The target is a bacterial red chlorophyll catabolite reductase.

Target sequence: MSLPAALSERTLDRLLTATGLSSSAHVELTSPMSPAPVGALRVFRPPMPAHADDARPAKAVTVSLVVPAIGLDSHMIFAFTRPGSAVPHFTLDSVASADYHAMHLDLIPRVELATHLAYLDAVHLPLTPLLEAAWEIDGVSPAAVGPRQRAMMSPWMLVCRATEDAFEKLGPTVDAYFDHWLSLVGGGVPAVDDTDLAARDAVNRANLFSPDVDPVWHQVTRLLGADQTDRIRWELLS

Starting minibinder: KSKAQLNFFERLLNKIDPDDPEAMAQMYMLVNYYFGDDPEMMFLFEEAYKVEGLSFLEVRAKVKEEIERRKQ

A model of the two together, with the target as the first chain:
Amino acid sequence: MSLPAALSERTLDRLLTATGLSSSAHVELTSPMSPAPVGALRVFRPPMPAHADDARPAKAVTVSLVVPAIGLDSHMIFAFTRPGSAVPHFTLDSVASADYHAMHLDLIPRVELATHLAYLDAVHLPLTPLLEAAWEIDGVSPAAVGPRQRAMMSPWMLVCRATEDAFEKLGPTVDAYFDHWLSLVGGGVPAVDDTDLAARDAVNRANLFSPDVDPVWHQVTRLLGADQTDRIRWELLS
Amino acid sequence: KSKAQLNFFERLLNKIDPDDPEAMAQMYMLVNYYFGDDPEMMFLFEEAYKVEGLSFLEVRAKVKEEIERRKQ
């Protein structure tokens, strides 16, 4: 098991234990170009309809793709909060290759930060020392991300490449982002009354998971075919 | 593709075991994944493999030659 695979599975286990989400779908991913399965799509939801006081996330989606012949060892978690919630989404996406490891870690805001300073202060500012400490780890370096994709992320997104040793040292950073996210899930965020949270989220996710914003979806389609890729994107959008 | 991306691709290409019965299929998967939207590379690969009937090593050499050209 690669370091990204182990980190992703450990973080997912923490998420399921803390939130009580349970498996609602497990899809084996295949490729016409490979005799063996190439990964899995997993979906987690609350096991029964929530009462009004339920703070649980609405959904978690994981995608793993492991194809050594093409250097693919990729593990993604997205945890989505409820449509009417201002609590951010959580994401961890990490990759191993022969040459380096890479990580994308963020809390995806539900509102425009520049016009919601109380939200920014409560949700994102606490991540500042964690992000600064992560950049000081020997072997962590900036990774490129497209300008459209960057605009869909928060300014506190950790987007980096790492050596193997540095990647292990990023584990506490992932745990701290996740712990902060859990505290927001349980404790809430400053009230937001000027944003159609569900409508904003629908548009934001449509862009975030679009091939026009993230060109990786073209490569995924060449590997998995359109039907499986559309199923993955549907789970990230719905 | 950047020079770094081309170097990474070439390292994966070089790791394919030529004696593996699936070697050509692995090379096709690798080329298609990274260059599937590149008509010149796909034509080069498919011409060498399907039309000329070249061996794995000959097809790999043609792909590597094109990669080196693009690094210039």

Every structure and binding outcome here comes from computation, and none has been measured.

## Trial 1: Phe8 and Met29

If the binder takes tryptophan in place of Phe8 and glutamate in place of Met29, its complex is predicted to form less readily than the starting design's. In that design, our first template, Phe8 on helix 1 rests against the target's Ser97 and Asp99, and Met29 on helix 2 against its Met33 and Ile70. The variant has no reliable pose. Burying a charge among greasy side chains may be costly, but we cannot separate the two mutations.

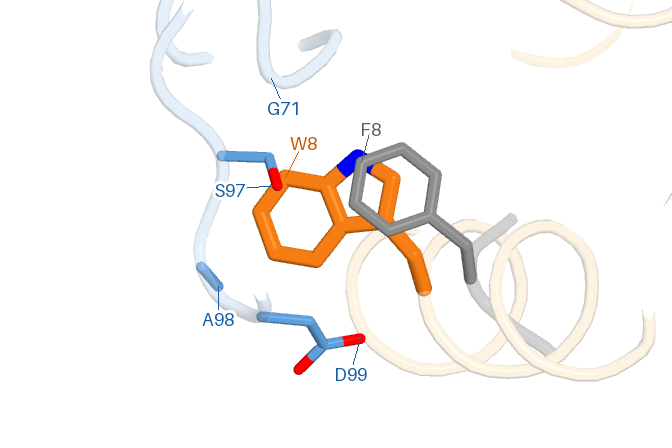
Tryptophan in place of Phe8 near the target's Ser97, Ala98 and Asp99, with the old side chain gray, the new one orange and target residues blue. In every panel, a dashed line is a polar contact in that particular model; the discussion ignores those that don't recur across predictions.

## Trial 2: Phe8 and Leu30

With tryptophan in place of Phe8 and alanine in place of Leu30, binding is expected to increase relative to the template. The larger ring keeps the target's Ser97 and Asp99 and reaches Gly71, while Ala30 only grazes the Ile70 that leucine leaned on. The binder's Tyr33 gains the target's Leu72, and its Leu12 loses Gly71. We carry both mutations forward, crediting neither alone. Since tryptophan is tolerated here, suspicion for trial 1 falls on the glutamate.

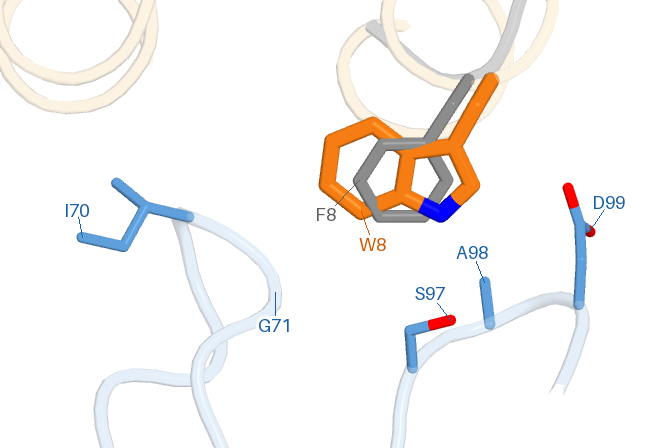
Tryptophan in place of Phe8, with the target's Gly71, Ser97 and Asp99.

## Trial 3: Gly36

The variant with phenylalanine in place of Gly36 is predicted to underperform the template by a wide margin. Gly36 sits in the loop after helix 2, just brushing the target's Arg222. The variant cannot be placed with confidence, so no new contacts explain the loss.

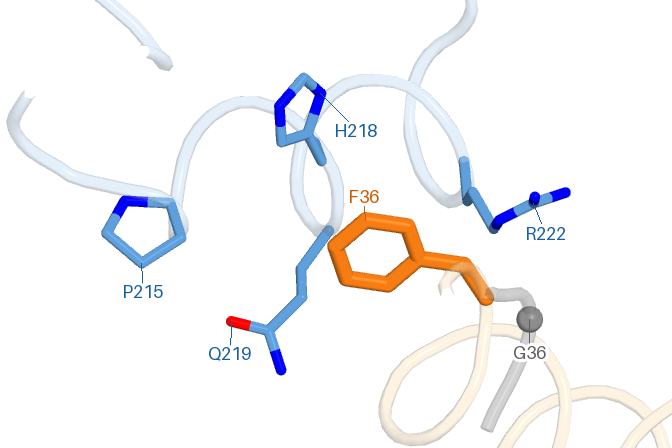
Phenylalanine in place of Gly36, with the target's Pro215, His218, Gln219 and Arg222.

## Trial 4: Leu12

If we put phenylalanine in place of Leu12, the complex is predicted to form less readily. Leu12, on helix 1, makes a hydrophobic contact with the target's Ile70. The variant's pose is uncertain, but a rigid ring may fit poorly where the smaller leucine sits.

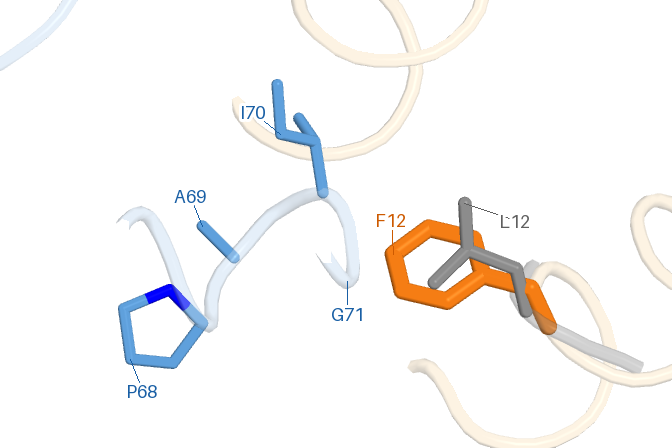
Phenylalanine in place of Leu12, beside the target's Ala69, Ile70 and Gly71.

## Trial 5: Ala30 and Asn32

Once we have leucine in place of Ala30 and tyrosine in place of Asn32, both on helix 2, binding is expected to stay about level. Leucine again leans on the target's Ile70. Tyr32 keeps the contact with the target's Met33 and the hydrogen bond from its own backbone to Arg222, and now also lies against that arginine. Elsewhere, the binder gains contacts with Ala98 and Gly71 and loses others with Ala69 and Leu72. These changes may cancel, and the template stays.

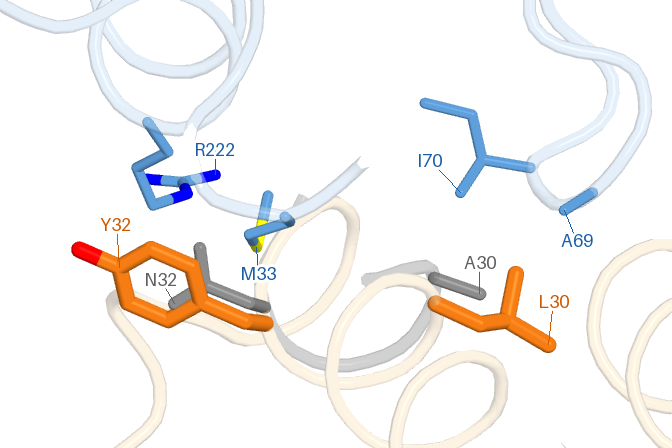
Tyrosine in place of Asn32 and leucine in place of Ala30, with the target's Met33, Ile70 and Arg222.

## Trial 6: Asn32

The variant with glutamine in place of Asn32 underperforms the template in predicted binding. The longer amide keeps the same contacts with the target's Met33 and Arg222. The binder's Asp37 even gains a salt bridge to Arg222 and its Lys15 reaches Ala98, but its Tyr28 leaves Met33. That lost packing may matter, though the contacts give no clear explanation.

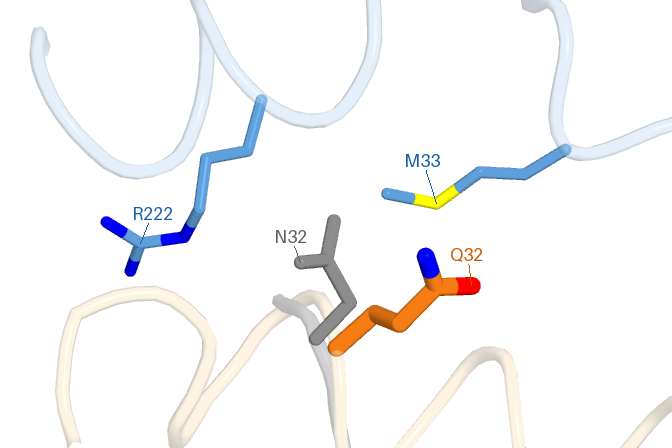
Glutamine in place of Asn32, between the target's Met33 and Arg222.

## Trial 7: Arg11 and Tyr34

If the binder takes tyrosine in place of Arg11 and glutamine in place of Tyr34, the complex is predicted to form far less readily. In the template, Arg11 on helix 1 forms a salt bridge with the target's Asp99. Tyr34 on helix 2 both lies against the target's Ile70 and hydrogen bonds to its backbone. No dependable pose remains, and losing either the charge or the ring could be responsible.

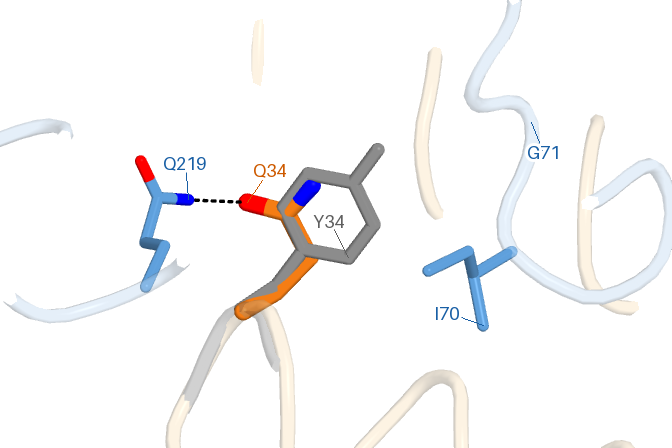
Glutamine in place of Tyr34, with the target's Ile70, Gly71 and Gln219.

## Trial 8: Gly36 and Asp37

With alanine in place of Gly36 and serine in place of Asp37, binding is expected to fall sharply. Both loop residues only skim the target's Arg222, and the variant has no convincing pose. Perhaps the loop changes shape, or misses a negative charge near the arginine, but such light contacts do not account for so large a loss.

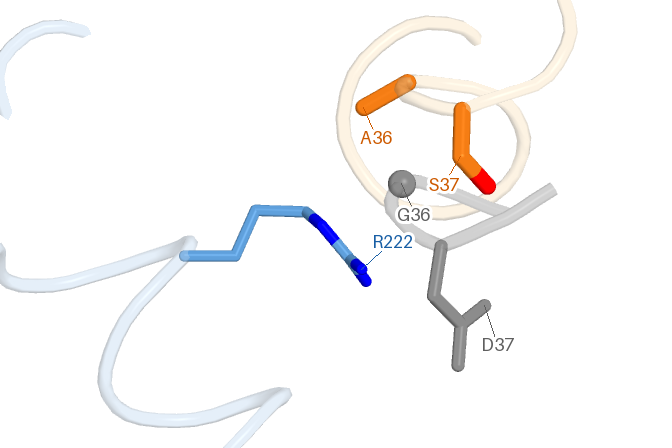
Alanine in place of Gly36 and serine in place of Asp37, near the target's Arg222.

## Trial 9: Arg11 and Tyr33

The variant with asparagine in place of Arg11 and leucine in place of Tyr33 is predicted to fall far short of the template. The binder's Tyr33, on helix 2, nestles among the target's Ile70, Leu72, Gln219 and Leu223, and its backbone bonds to Arg222. Leucine probably cannot span that space, and neutral asparagine cannot form a salt bridge with Asp99. With two mutations and no reliable pose, we cannot divide the blame.

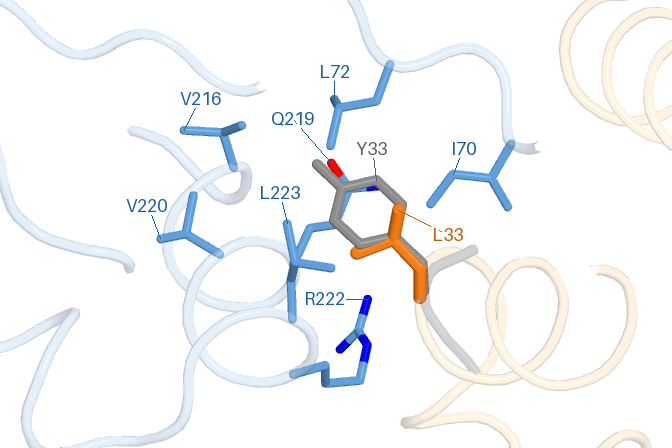
Leucine in place of Tyr33, among the target's Ile70, Leu72, Gln219 and Leu223.

## Trial 10: Gln26

If we put isoleucine in place of Gln26, the complex is predicted to form more readily. This helix 2 position touches the target's Ala69 both before and after. The partner is unchanged, so the likely gain is chemical: a hydrocarbon side chain suits alanine's methyl group better than a polar amide does. Ile26 joins the template.

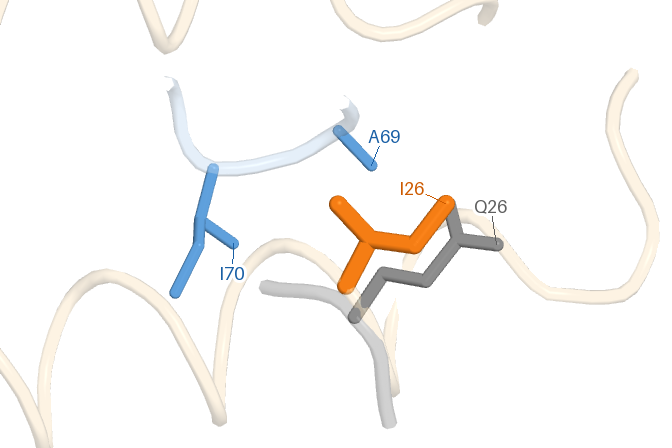
Isoleucine in place of Gln26, beside the target's Ala69 and Ile70.

## Trial 11: Gly36

Once we put phenylalanine in place of Gly36 on this template, binding is expected to increase. Where glycine hardly met the target, the ring lies along a helix, against Pro215, His218, Gln219 and Arg222, plausibly burying more surface. The binder's Asn32 now bonds to Arg222 through its side chain instead of its backbone. The backbone of its Tyr33 switches from Arg222 to Gln219, and its Met29 reaches the target's Ser34.

We keep Phe36. This same mutation fared very badly in trial 3, and the only difference is Ile26. The contacts do not explain the reversal, but it warns us that a prediction can depend on the surrounding sequence.

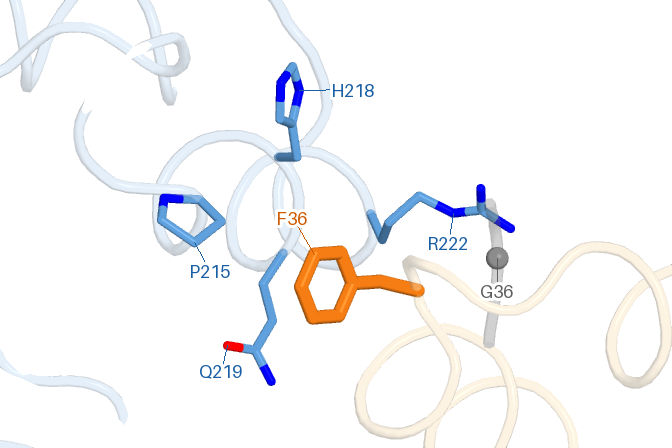
Phenylalanine in place of Gly36, with the target's Pro215, His218, Gln219 and Arg222.

## Trial 12: Asn32

The variant with phenylalanine in place of Asn32 is predicted to bind less well than the template. The ring still touches the target's Met33 and Arg222, but asparagine's hydrogen bonds to that arginine's side chain and backbone disappear, and the binder's Met29 loses Ser34. Packing alone seems a poor exchange for those bonds.

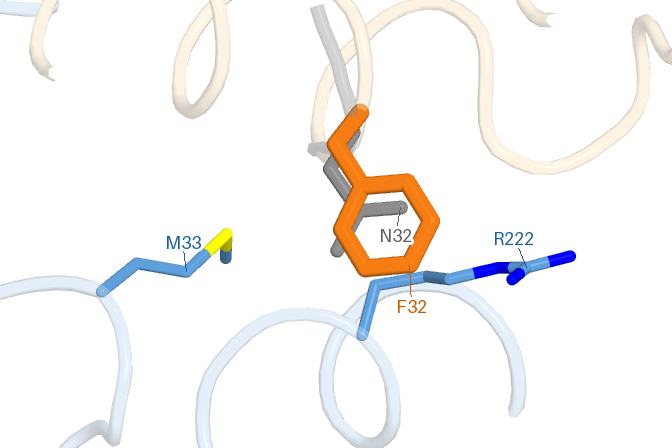
Phenylalanine in place of Asn32, with the target's Met33 and Arg222.

## Trial 13: Ala30

If the binder takes tyrosine in place of Ala30, the complex is predicted to form much less readily. Alanine now sits against the target's Ile70, and the variant finds no trustworthy pose. Since both alanine and leucine have fitted here, the longer, rigid ring probably crowds the target's loop.

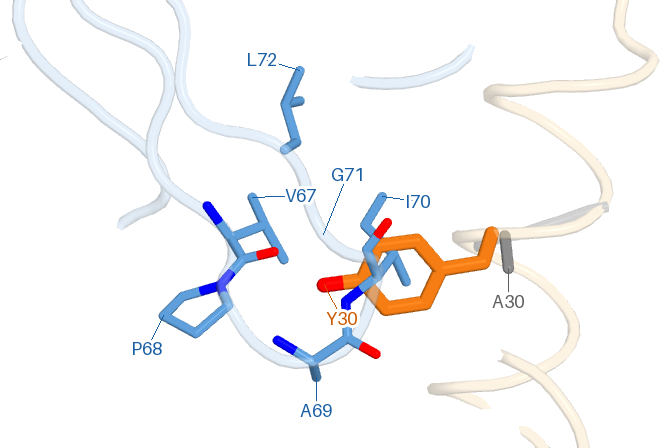
Tyrosine in place of Ala30, laid onto the earlier design's pose, by the target's Ala69, Ile70 and Gly71.

## Trial 14: Trp8

With tyrosine in place of Trp8, binding is expected to decrease. Both rings contact the target's Ala98 and Asp99, and tyrosine adds a hydrogen bond to the backbone of Ala98. Tryptophan's broader face apparently counts for more than that bond.

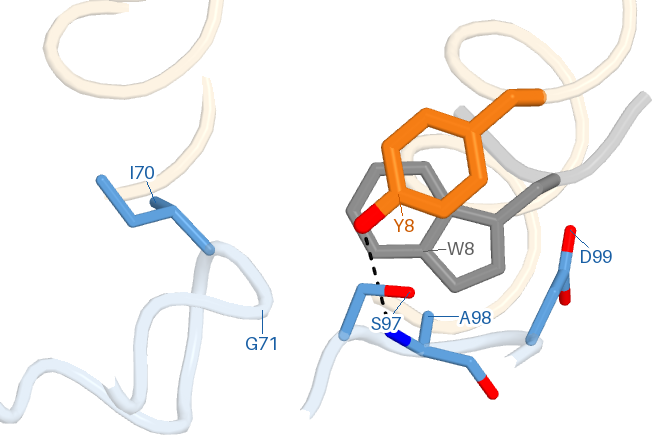
Tyrosine in place of Trp8, with the target's Ala98 and Asp99.

## Trial 15: Tyr33

The variant with lysine in place of Tyr33 greatly underperforms the template in predicted binding. It has no reliable pose, but we can infer why: it trades a ring for a thin, charged chain in the largely hydrophobic hollow formed by the target's Ile70, Leu72, Gln219 and Leu223.

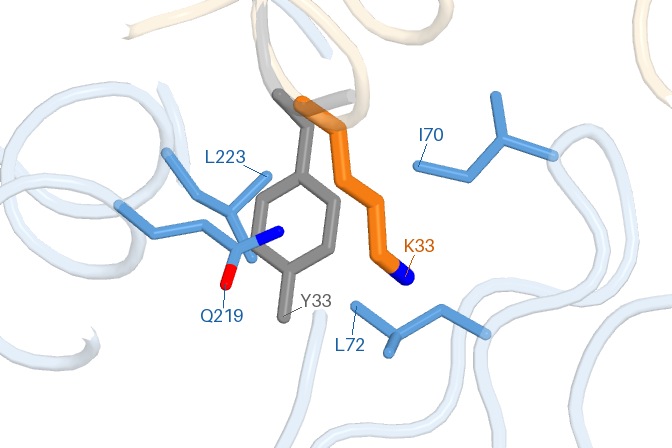
Lysine in place of Tyr33, laid onto the earlier design's pose, among the target's Ile70, Leu72, Gln219 and Leu223.

## Trial 16: Tyr33 and Phe36

If we put leucine in place of both Tyr33 and Phe36, the complex is predicted to form far less readily. Together these rings cover the target from Ile70 and Leu72 across to the helical stretch between Pro215 and Leu223. Leucines keep the hydrophobic character but offer less reach, which may be why the pose becomes uncertain. Neither mutation is isolated, though every variant lacking Tyr33 has fared very poorly.

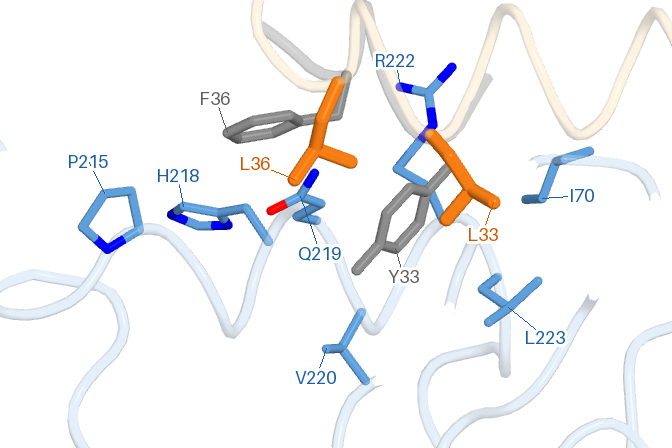
Leucine in place of Tyr33 and Phe36, laid onto the earlier design's pose, with the target's Ile70, Pro215, Gln219, Arg222 and Leu223.

## What this target wants

The best design is the template from trial 11, carrying Trp8, Ile26, Ala30 and Phe36. It has a confidently modelled interface and is predicted to bind far better than the starting design.

Final sequence: KSKAQLNWFERLLNKIDPDDPEAMAIMYMAVNYYFFDDPEMMFLFEEAYKVEGLSFLEVRAKVKEEIERRKQ

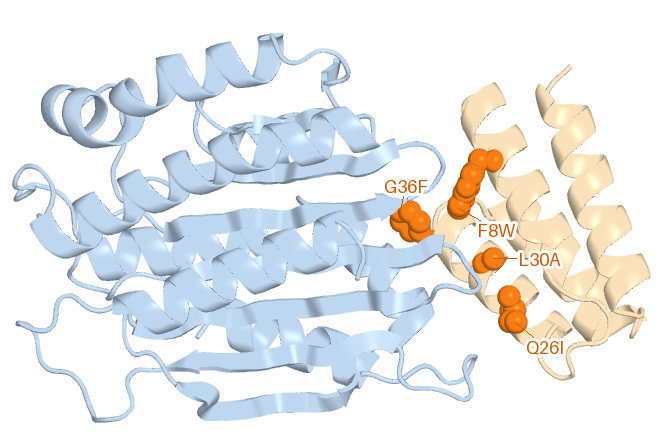
The final complex, with the target pale blue, the binder pale orange and side chains that differ from the start as orange spheres.

The predictions favor a hydrophobic collar around the target's Ile70, built from the binder's Leu12, Met29, Ala30, Tyr33 and Tyr34, with Ile26 against the neighboring Ala69. They favor aromatic rings at three sites: Tyr33 between that loop and the target's helix, Phe36 along the helix when Ile26 is present, and Trp8 over the target's Ala98 and Asp99.

They also favor keeping the binder's polar links: Asn32 to Arg222, Arg11 to Asp99, and Tyr34 to the backbone of Ile70, though the last two are changed only in paired mutations. They argue against rings at binder positions 12 and 30, glutamine or phenylalanine at 32, and a charge at 33 or probably 29. An added contact alone is not enough, and the predictions favor side chains whose size and chemistry suit the site.